Q: What is the target, and where is the binder meant to sit?

A: It is an archaeal protein with an ArnR1-like winged helix-turn-helix domain. The site spans a helical face and the neighbouring strands and loop.

Q: The target sequence is: MCGERGFLRRSRFEIIGEILSLATNGARKTSIVYRANLNFNVVNKYLNLLIQEGLISPAAGSTGKFKITKKGLEFLEAYKNLKTVAKNL

The starting binder, a nanobody, is: QVQLVESGGALVQPGGSLRLSCAASGRTLTRSDMRWYRQAPGKEREWVAYIFGRIRIPLYEDSVKGRFTISRDDARNTVYLQMNSLKPEDTAVYYCAAYRYSYGQETIYWGQGTQVTVSS

Predicted complex (target, then binder):
């Protein structure tokens, strides 16, 4: 057991969903780390994966922000729909 | 404090290659995200390649994927951008950037830039 309390460990898809939600209007990495209650190493790994899969992209310009893509929005919507269906089980 | 110095920019013909270097001083790059940006005349500065701190798998903007390679040499405190199969649209000032993170803040250190010109 990974040190579980009343705040259970999140699945990979839960973490992805949270990061995509935070990046809807663009988010800096530090904002993702703190608002998703993660650390920089974990966020770096997820951002690498999400950019390679085309779900997030670095924003235009030099702000350092990451923004959800159209593919990422489709993924997030599918995830939210699935999560709603399963919530009552 | 971090100082970044880019070098290696030149005038080259289409199809040519260049290797850009970004040497850092003051602090090591090991925990910093290192990025290459470029800025063409009249355009915003845009990302080219990222290598996140501690992660060795690089990321590339679509138009350079397969042609450019970012790498880092921690022993020399230097980041490289190998640019192959250069095209006229790659003409820009190329900037190295180091991102440092502190509680709720991001600090960006920029180099001075190095000019790459691709023309016949």
């Amino acid at each position: 057991m990974c040190g579980e309390r009343g705040f259970l460990r999140r699945s990979r898809f839960e973490i992805i969903g949270e990061i995509l939600s935070l990046a809807t209007n663009g988010a800096r990495k530090t904002s993702i780390v703190y608002r998703a209650n993660l650390n920089f190493n974990v966020v770096n790994k997820y951002l690498n994966l999400l950019i390679q899969e085309g779900l997030i992209s670095p924003a235009a310009g030099s702000t350092g922000k990451f923004k959800i893509t159209k593919k990422g929005l489709e993924f997030l919507e599918a995830y939210k729909n699935l999560k709603t269906v399963a919530k009552n089980l | 404090q971090v100082q970044l110095v880019e070098s290696g920019g030149a005038l080259v013909q289409p199809g040519g290659s260049l290797r850009l270097s970004c040497a850092a001083s003051g602090r090591t790059l090991t925990r910093s995200d290192m990025r290459w940006y470029r800025q063409a005349p009249g355009k915003e500065r845009e990302w080219v390649a990222y290598i996140f701190g501690r992660i060795r798998i690089p990321l590339y903007e679509d138009s350079v994927k397969g042609r450019f390679t970012i790498s880092r040499d921690d022993a020399r405190n230097t980041v490289y951008l190998q640019m192959n199969s250069l095209k006229p649209e790659d003409t820009a000032v190329y900037y190295c950037a180091a991102y440092r993170y502190s509680y709720g803040q991001e600090t960006i250190y920029w180099g001075q830039g190095t000019q790459v010109t691709v023309s016949s």

How are its variants compared?

A: Structures and binding outcomes alike are computed, not measured. Each design is compared with the parent sequence, the best so far. Numbering is sequential along each chain, not an antibody scheme, and mutations are always in the binder.

Q: Would I55L strengthen the grip? Ile55 in CDR2 rests against target Asn44 and Lys45.

A: No, the predicted grip weakens, and no reliable pose emerges. Leucine is equally large, so isoleucine's branching near the backbone may matter.

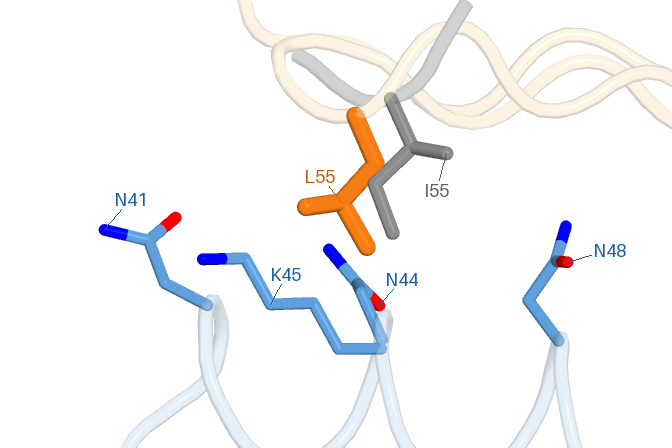
I55L overlaid on the parent pose near target Asn44 and Lys45, with the old side chain gray, the new orange and target residues blue. Dashes in these pictures mark polar contacts in a single prediction; the text goes by what most predictions agree on, which may be fewer bonds.

Q: Could L59P+G104K boost affinity? Leu59 in CDR2 touches target Asn48, Ile51 and Gln52, while Gly104 in CDR3 grazes target Thr30.

A: Yes, predicted binding improves, and this becomes the parent sequence. Pro59 keeps target Ile51 and Lys104 reaches target Tyr34, although binder Ile57 loses its backbone hydrogen bond to target Asn48. Proline may stiffen the backbone and lysine may add packing, but their effects are not separated here.

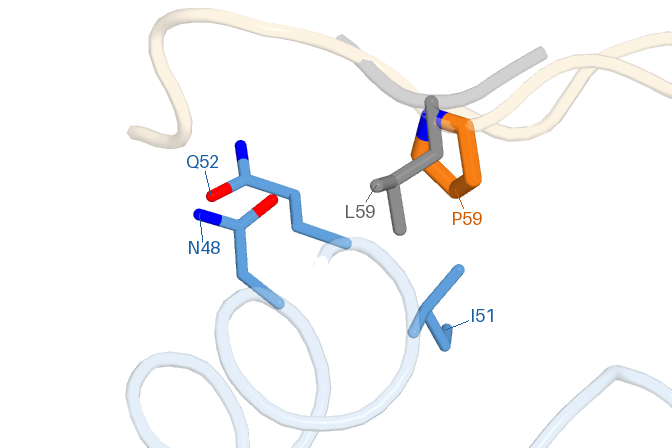
L59P beside target Asn48, Ile51 and Gln52.

Q: What would you anticipate from Q105S, where CDR3's Gln105 only brushes target Thr30?

A: Essentially no predicted change, so Gln105 stays. Serine brushes the same residue, and binder Ile57 regains its hydrogen bond. Neither side chain seems to contribute much.

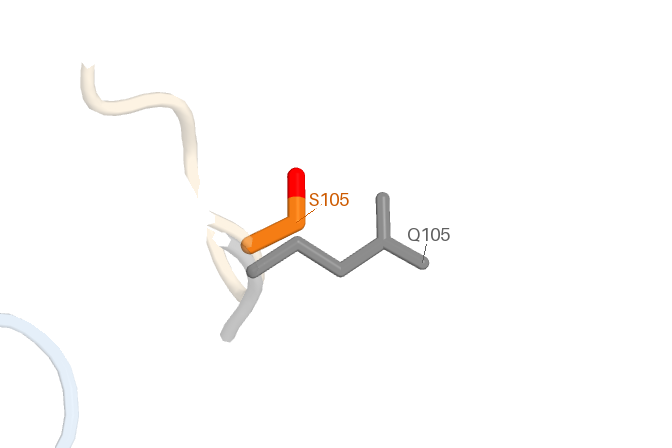
Q105S, with no target residue close enough to draw.

Q: How does E106W compare with the parent sequence? Glu106 in CDR3 lies against target Arg28 and Thr30.

A: It is predicted to fall far short, with no dependable pose. A bulky, neutral ring probably suits this polar, positively charged patch poorly.

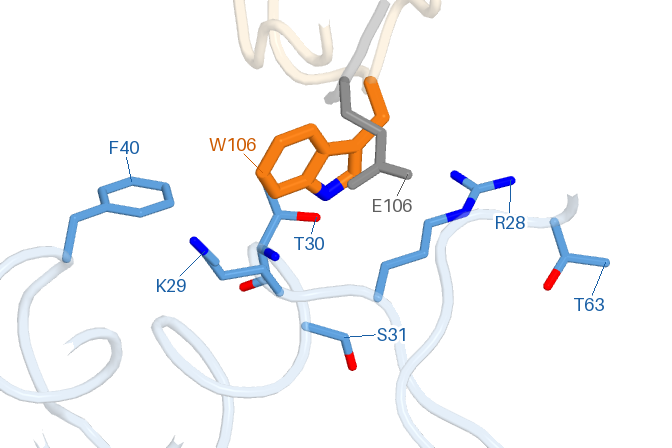
E106W overlaid on the parent pose near target Arg28, Lys29 and Thr30.

Q: Would R56L tighten binding, given that Arg56 in CDR2 has no consistent target contact?

A: Yes, modelled binding strengthens, and the mutation is carried forward. Leu56 has no steady contact either, but binder Phe52 gains target Lys29 and Phe66, and binder Ile55 gains target Asn44. The effect looks indirect, perhaps through loop shape or reduced positive charge near target lysines.

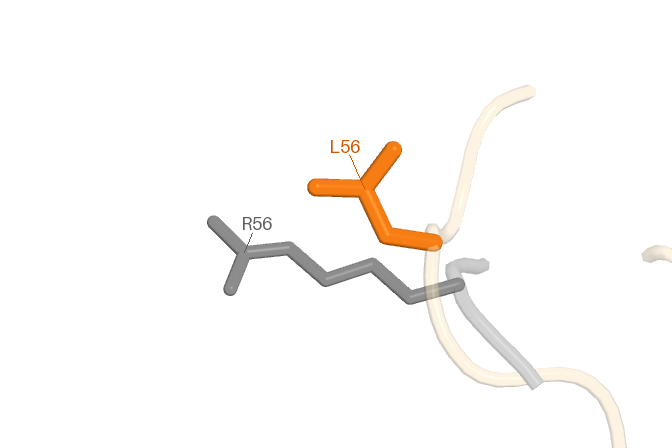
R56L, with no target residue near enough to show.

Q: Could I108L raise affinity? Ile108 in CDR3 skims target Ser62 and Thr63.

A: No, predicted binding drops sharply. Leu108 still skims target Ser62, and binder Pro59 loses target Gln52, while binder Tyr99 and Glu106 gain contacts. These small changes do not explain so large a decline.

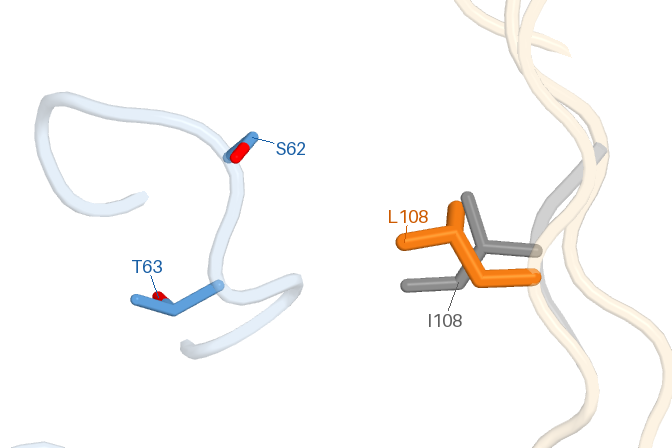
I108L beside target Ser62 and Thr63.

Q: What would you expect from D33S+Y103G? Asp33 in CDR1 forms a salt bridge with target Lys29. Tyr103 in CDR3 leans on target Tyr34 and hydrogen-bonds to it through its own backbone.

A: A large predicted decline, with no trustworthy pose. Losing the charge pair or the aromatic packing could each be responsible.

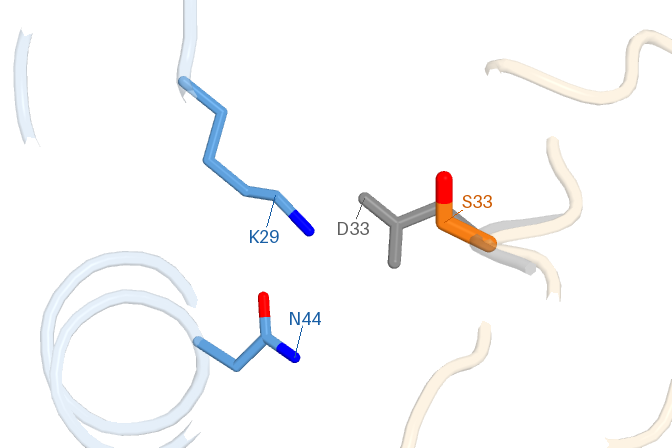
D33S overlaid on the parent pose near target Lys29 and Asn44.

Q: Evaluate I57S, where the backbone of CDR2's Ile57 hydrogen-bonds to target Asn48 and Gln52.

A: It is predicted to underperform the parent sequence. The binder shifts, and Ser57 only grazes target Ile51 and Gln52. Binder Arg35, Tyr37 and Tyr50 gain contacts, but framework Arg45 and Trp47 lose hydrogen bonds to target Gly61 and Ser57. Isoleucine may hold the backbone in its bonding position.

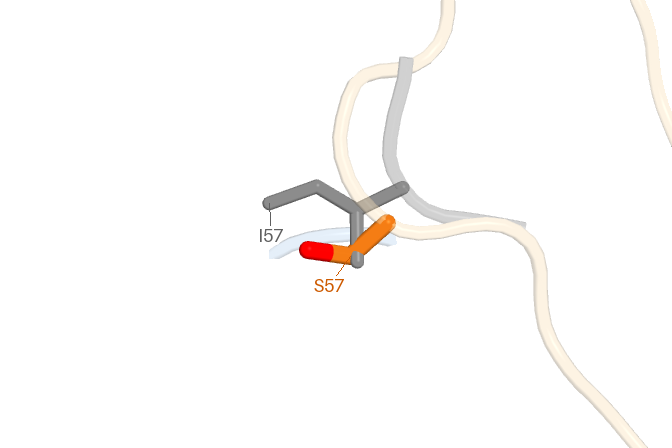
I57S, with the parent binder laid onto the new pose and no target residue close enough to draw.

Q: Would F52R+Y99A strengthen the hold? Phe52 in CDR2 nestles among target Lys29, Asn44, Leu47, Asn48, Ile51 and Phe66, and Tyr99 in CDR3 touches target Gly64.

A: No, the predicted hold is far weaker, and the placement becomes uncertain. Arginine would bring positive charge into a partly hydrophobic patch beside a lysine, a plausible cause, though Y99A may contribute.

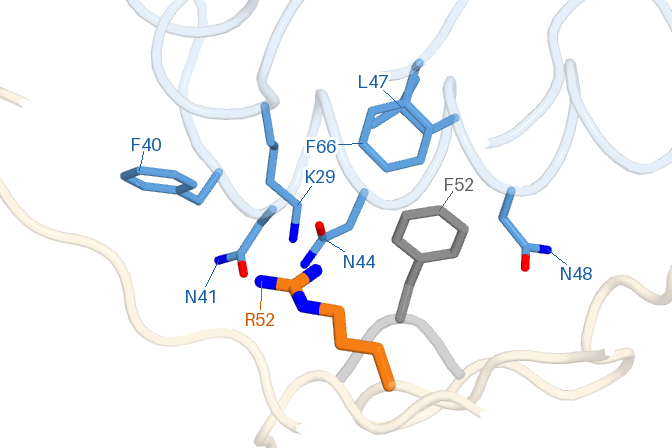
F52R overlaid on the parent pose near target Lys29, Leu47 and Phe66.

Q: Could F52Y+P59L improve affinity? Phe52 fills that same patch, and Pro59 meets target Ile51 and Gln52.

A: No, computed binding declines. Tyr52 touches and hydrogen-bonds to target Asn44 but leaves the hydrophobic residues, while Leu59 contacts target Asn48, Ile51 and Gln52. Binder Leu56 replaces Ile55 against target Asn44 and Lys45. The hydroxyl may draw the ring out of place, but neither mutation is isolated.

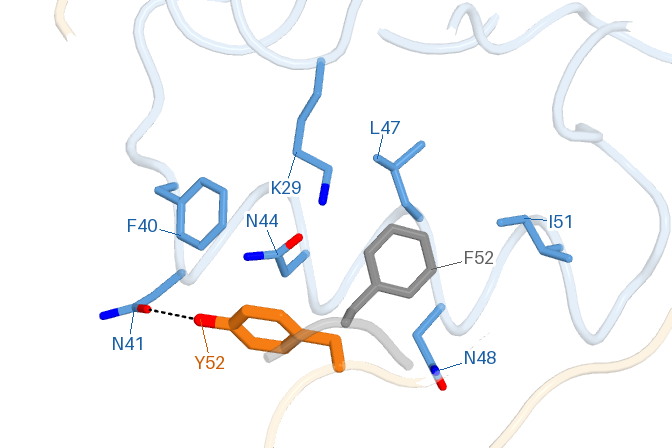
F52Y among target Asn44, Leu47, Asn48 and Ile51.

Q: If D33W replaced the aspartate paired with target Lys29, what would follow?

A: A steep fall in predicted binding, without a credible pose. Tryptophan cannot form the salt bridge and may also crowd the site.

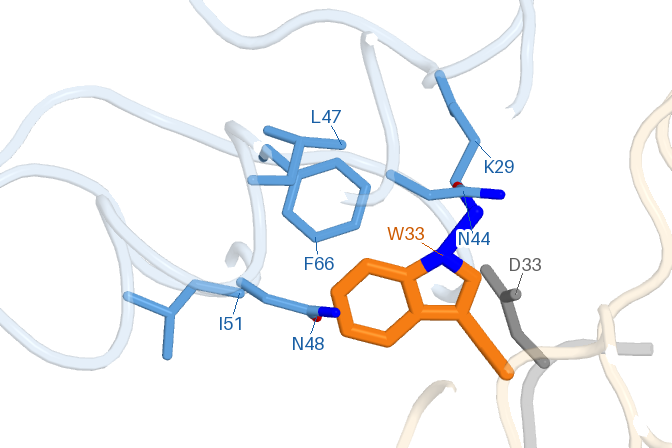
D33W near target Lys29, Asn44 and Leu47.

Q: How does I57L+I108T measure up? Ile57 bonds through its backbone to target Asn48 and Gln52, and Ile108 lightly touches target Ser62 and Thr63.

A: It is predicted to do far worse, and no pose is convincing. Either isoleucine may support its loop's shape, so the blame cannot be divided.

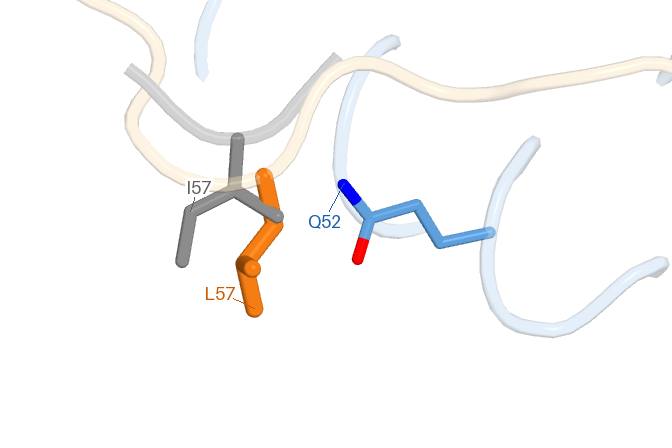
I57L overlaid on the parent pose near target Gln52.

Q: Would D33G, removing the side chain that pairs with target Lys29, strengthen the grip?

A: No, the modelled grip is much weaker, with no settled pose. Glycine cannot crowd anything, which points to the missing charge, though added flexibility could also hurt.

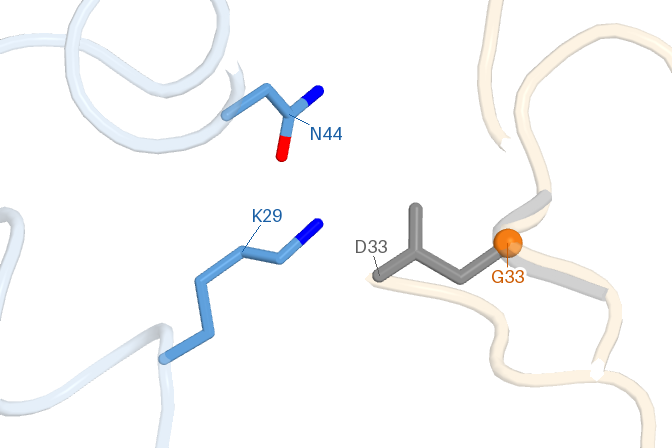
D33G overlaid on the parent pose near target Lys29 and Asn44.

Q: Could Y99V boost binding? Tyr99 sits against Gly64 in the target's loop.

A: Yes, predicted binding improves, making this the parent sequence. Val99 has no lasting target contact, but binder Glu106 gains hydrogen bonds to the side chain and backbone of target Thr30, and framework Glu44 reaches target Ala60. Binder Phe52 loses target Lys29. The smaller side chain may let CDR3 settle more favorably.

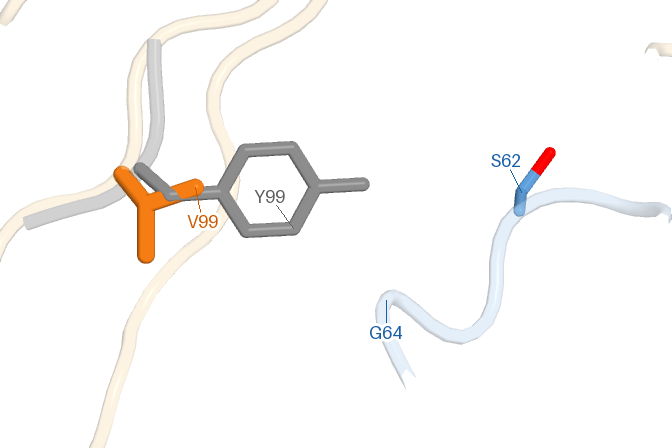
Y99V near target Ser62 and Gly64.

Q: What do you anticipate for Y101W? Tyr101 in CDR3 presses against target Lys29, Thr30 and Phe40.

A: A decline in predicted binding. Tryptophan touches the same residues, so the contacts offer no explanation, though the larger ring may fit less comfortably.

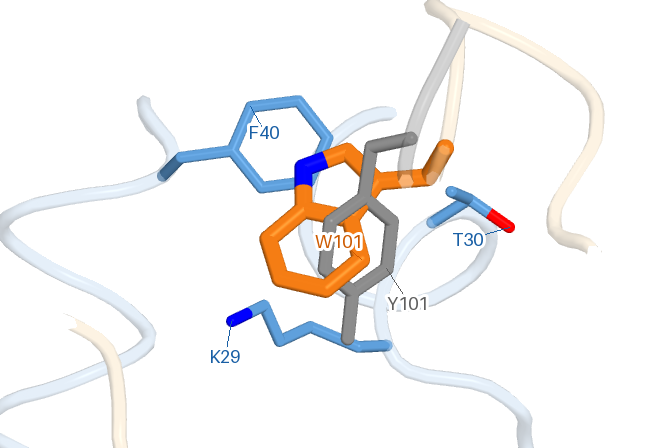
Y101W against target Lys29, Thr30 and Phe40.

Q: Evaluate E106K, given that Glu106 contacts target Arg28 and hydrogen-bonds to target Thr30.

A: It is predicted to trail the parent sequence badly, with no reliable placement. Lysine cannot accept hydrogen bonds as glutamate does, and target Arg28 and Lys29 probably repel it.

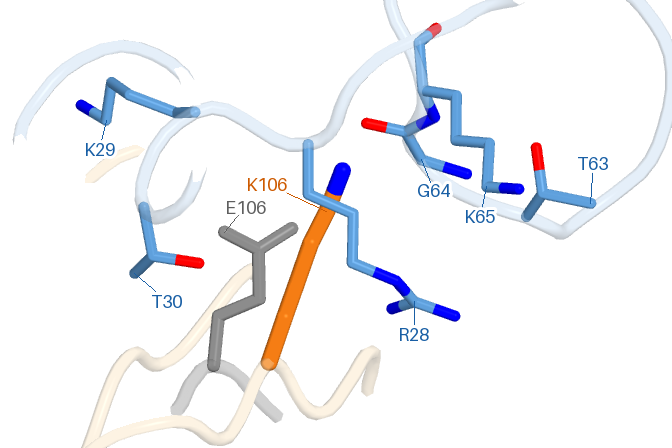
E106K overlaid on the parent pose near target Arg28, Lys29 and Thr30.

Q: Would K104G firm up binding? Lys104 lies against target Tyr34.

A: No, predicted binding weakens greatly, and the pose becomes doubtful. Lost packing or a looser loop could explain it. The starting design does dock with glycine here, so the penalty may depend on the other mutations.

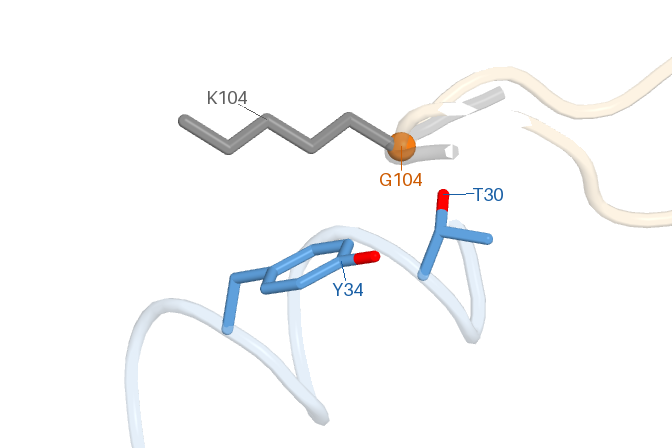
K104G near target Thr30 and Tyr34.

Q: Could D33L increase affinity, putting leucine in place of the salt bridge to target Lys29?

A: No, computed binding falls steeply, leaving no clear pose. Leucine roughly resembles aspartate in shape, which suggests that shape cannot stand in for charge.

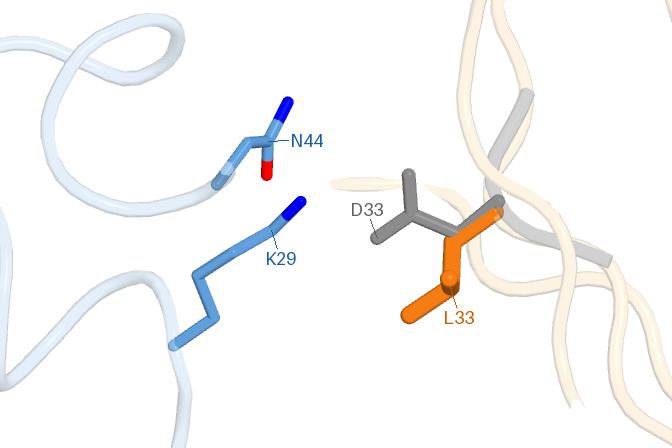
D33L overlaid on the parent pose near target Lys29 and Asn44.

Q: What would you expect from D33S alone, again replacing the partner of target Lys29?

A: A large predicted decline, with no dependable pose. A small, neutral polar group apparently cannot replace the carboxylate. This mutation could account for the D33S+Y103G result, leaving the effect of Y103G unknown.

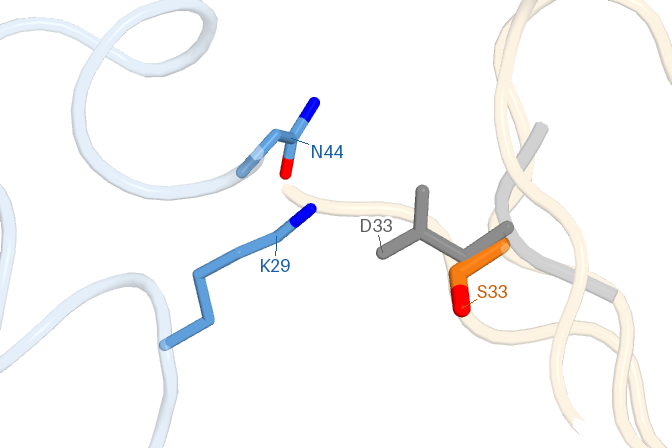
D33S overlaid on the parent pose near target Lys29 and Asn44.

Q: Which design ranks highest overall?

A: The one carrying R56L+L59P+Y99V+G104K. It is predicted to bind far better than the start, with moderate confidence in its modelled interface.

Its sequence is: QVQLVESGGALVQPGGSLRLSCAASGRTLTRSDMRWYRQAPGKEREWVAYIFGRILIPPYEDSVKGRFTISRDDARNTVYLQMNSLKPEDTAVYYCAAVRYSYKQETIYWGQGTQVTVSS

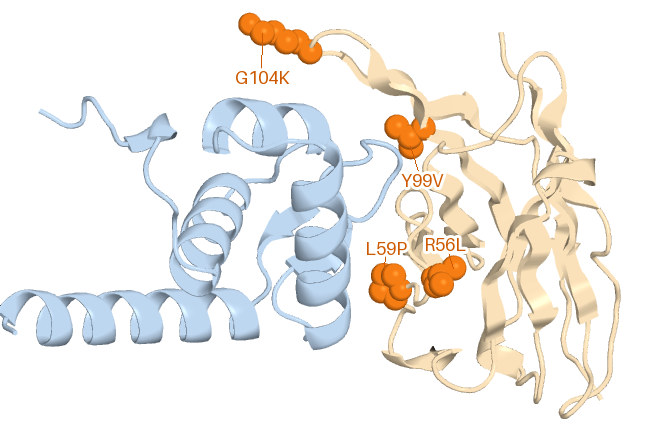
The whole final complex, with the target pale blue, the binder pale orange and side chains that differ from the start as orange spheres.

Q: What does this target want from a binder?

A: The predictions favor acidic side chains facing the target's basic patch: binder Asp33 for target Lys29, and binder Glu106 for target Arg28 and Thr30. On the helices, they favor binder Phe52 against target Leu47, Ile51 and nearby Phe66, binder Tyr101 against target Phe40, and binder Lys104 on target Tyr34. The binder's Ile55, Ile57 backbone and Pro59 extend that surface, while its framework and Tyr50 meet the target's strands and loop.

Positions with little direct contact matter too, with binder Leu56, Val99 and Ile108 preferred. The predictions argue against neutral residues at binder position 33, bulk or positive charge at 106, a larger ring at 101, glycine at 104 and serine at 57. Polar groups at 52 look unfavorable as well, though they appear only in paired mutations. Even swapping isoleucine for leucine, at 55 or 108, carries a predicted cost.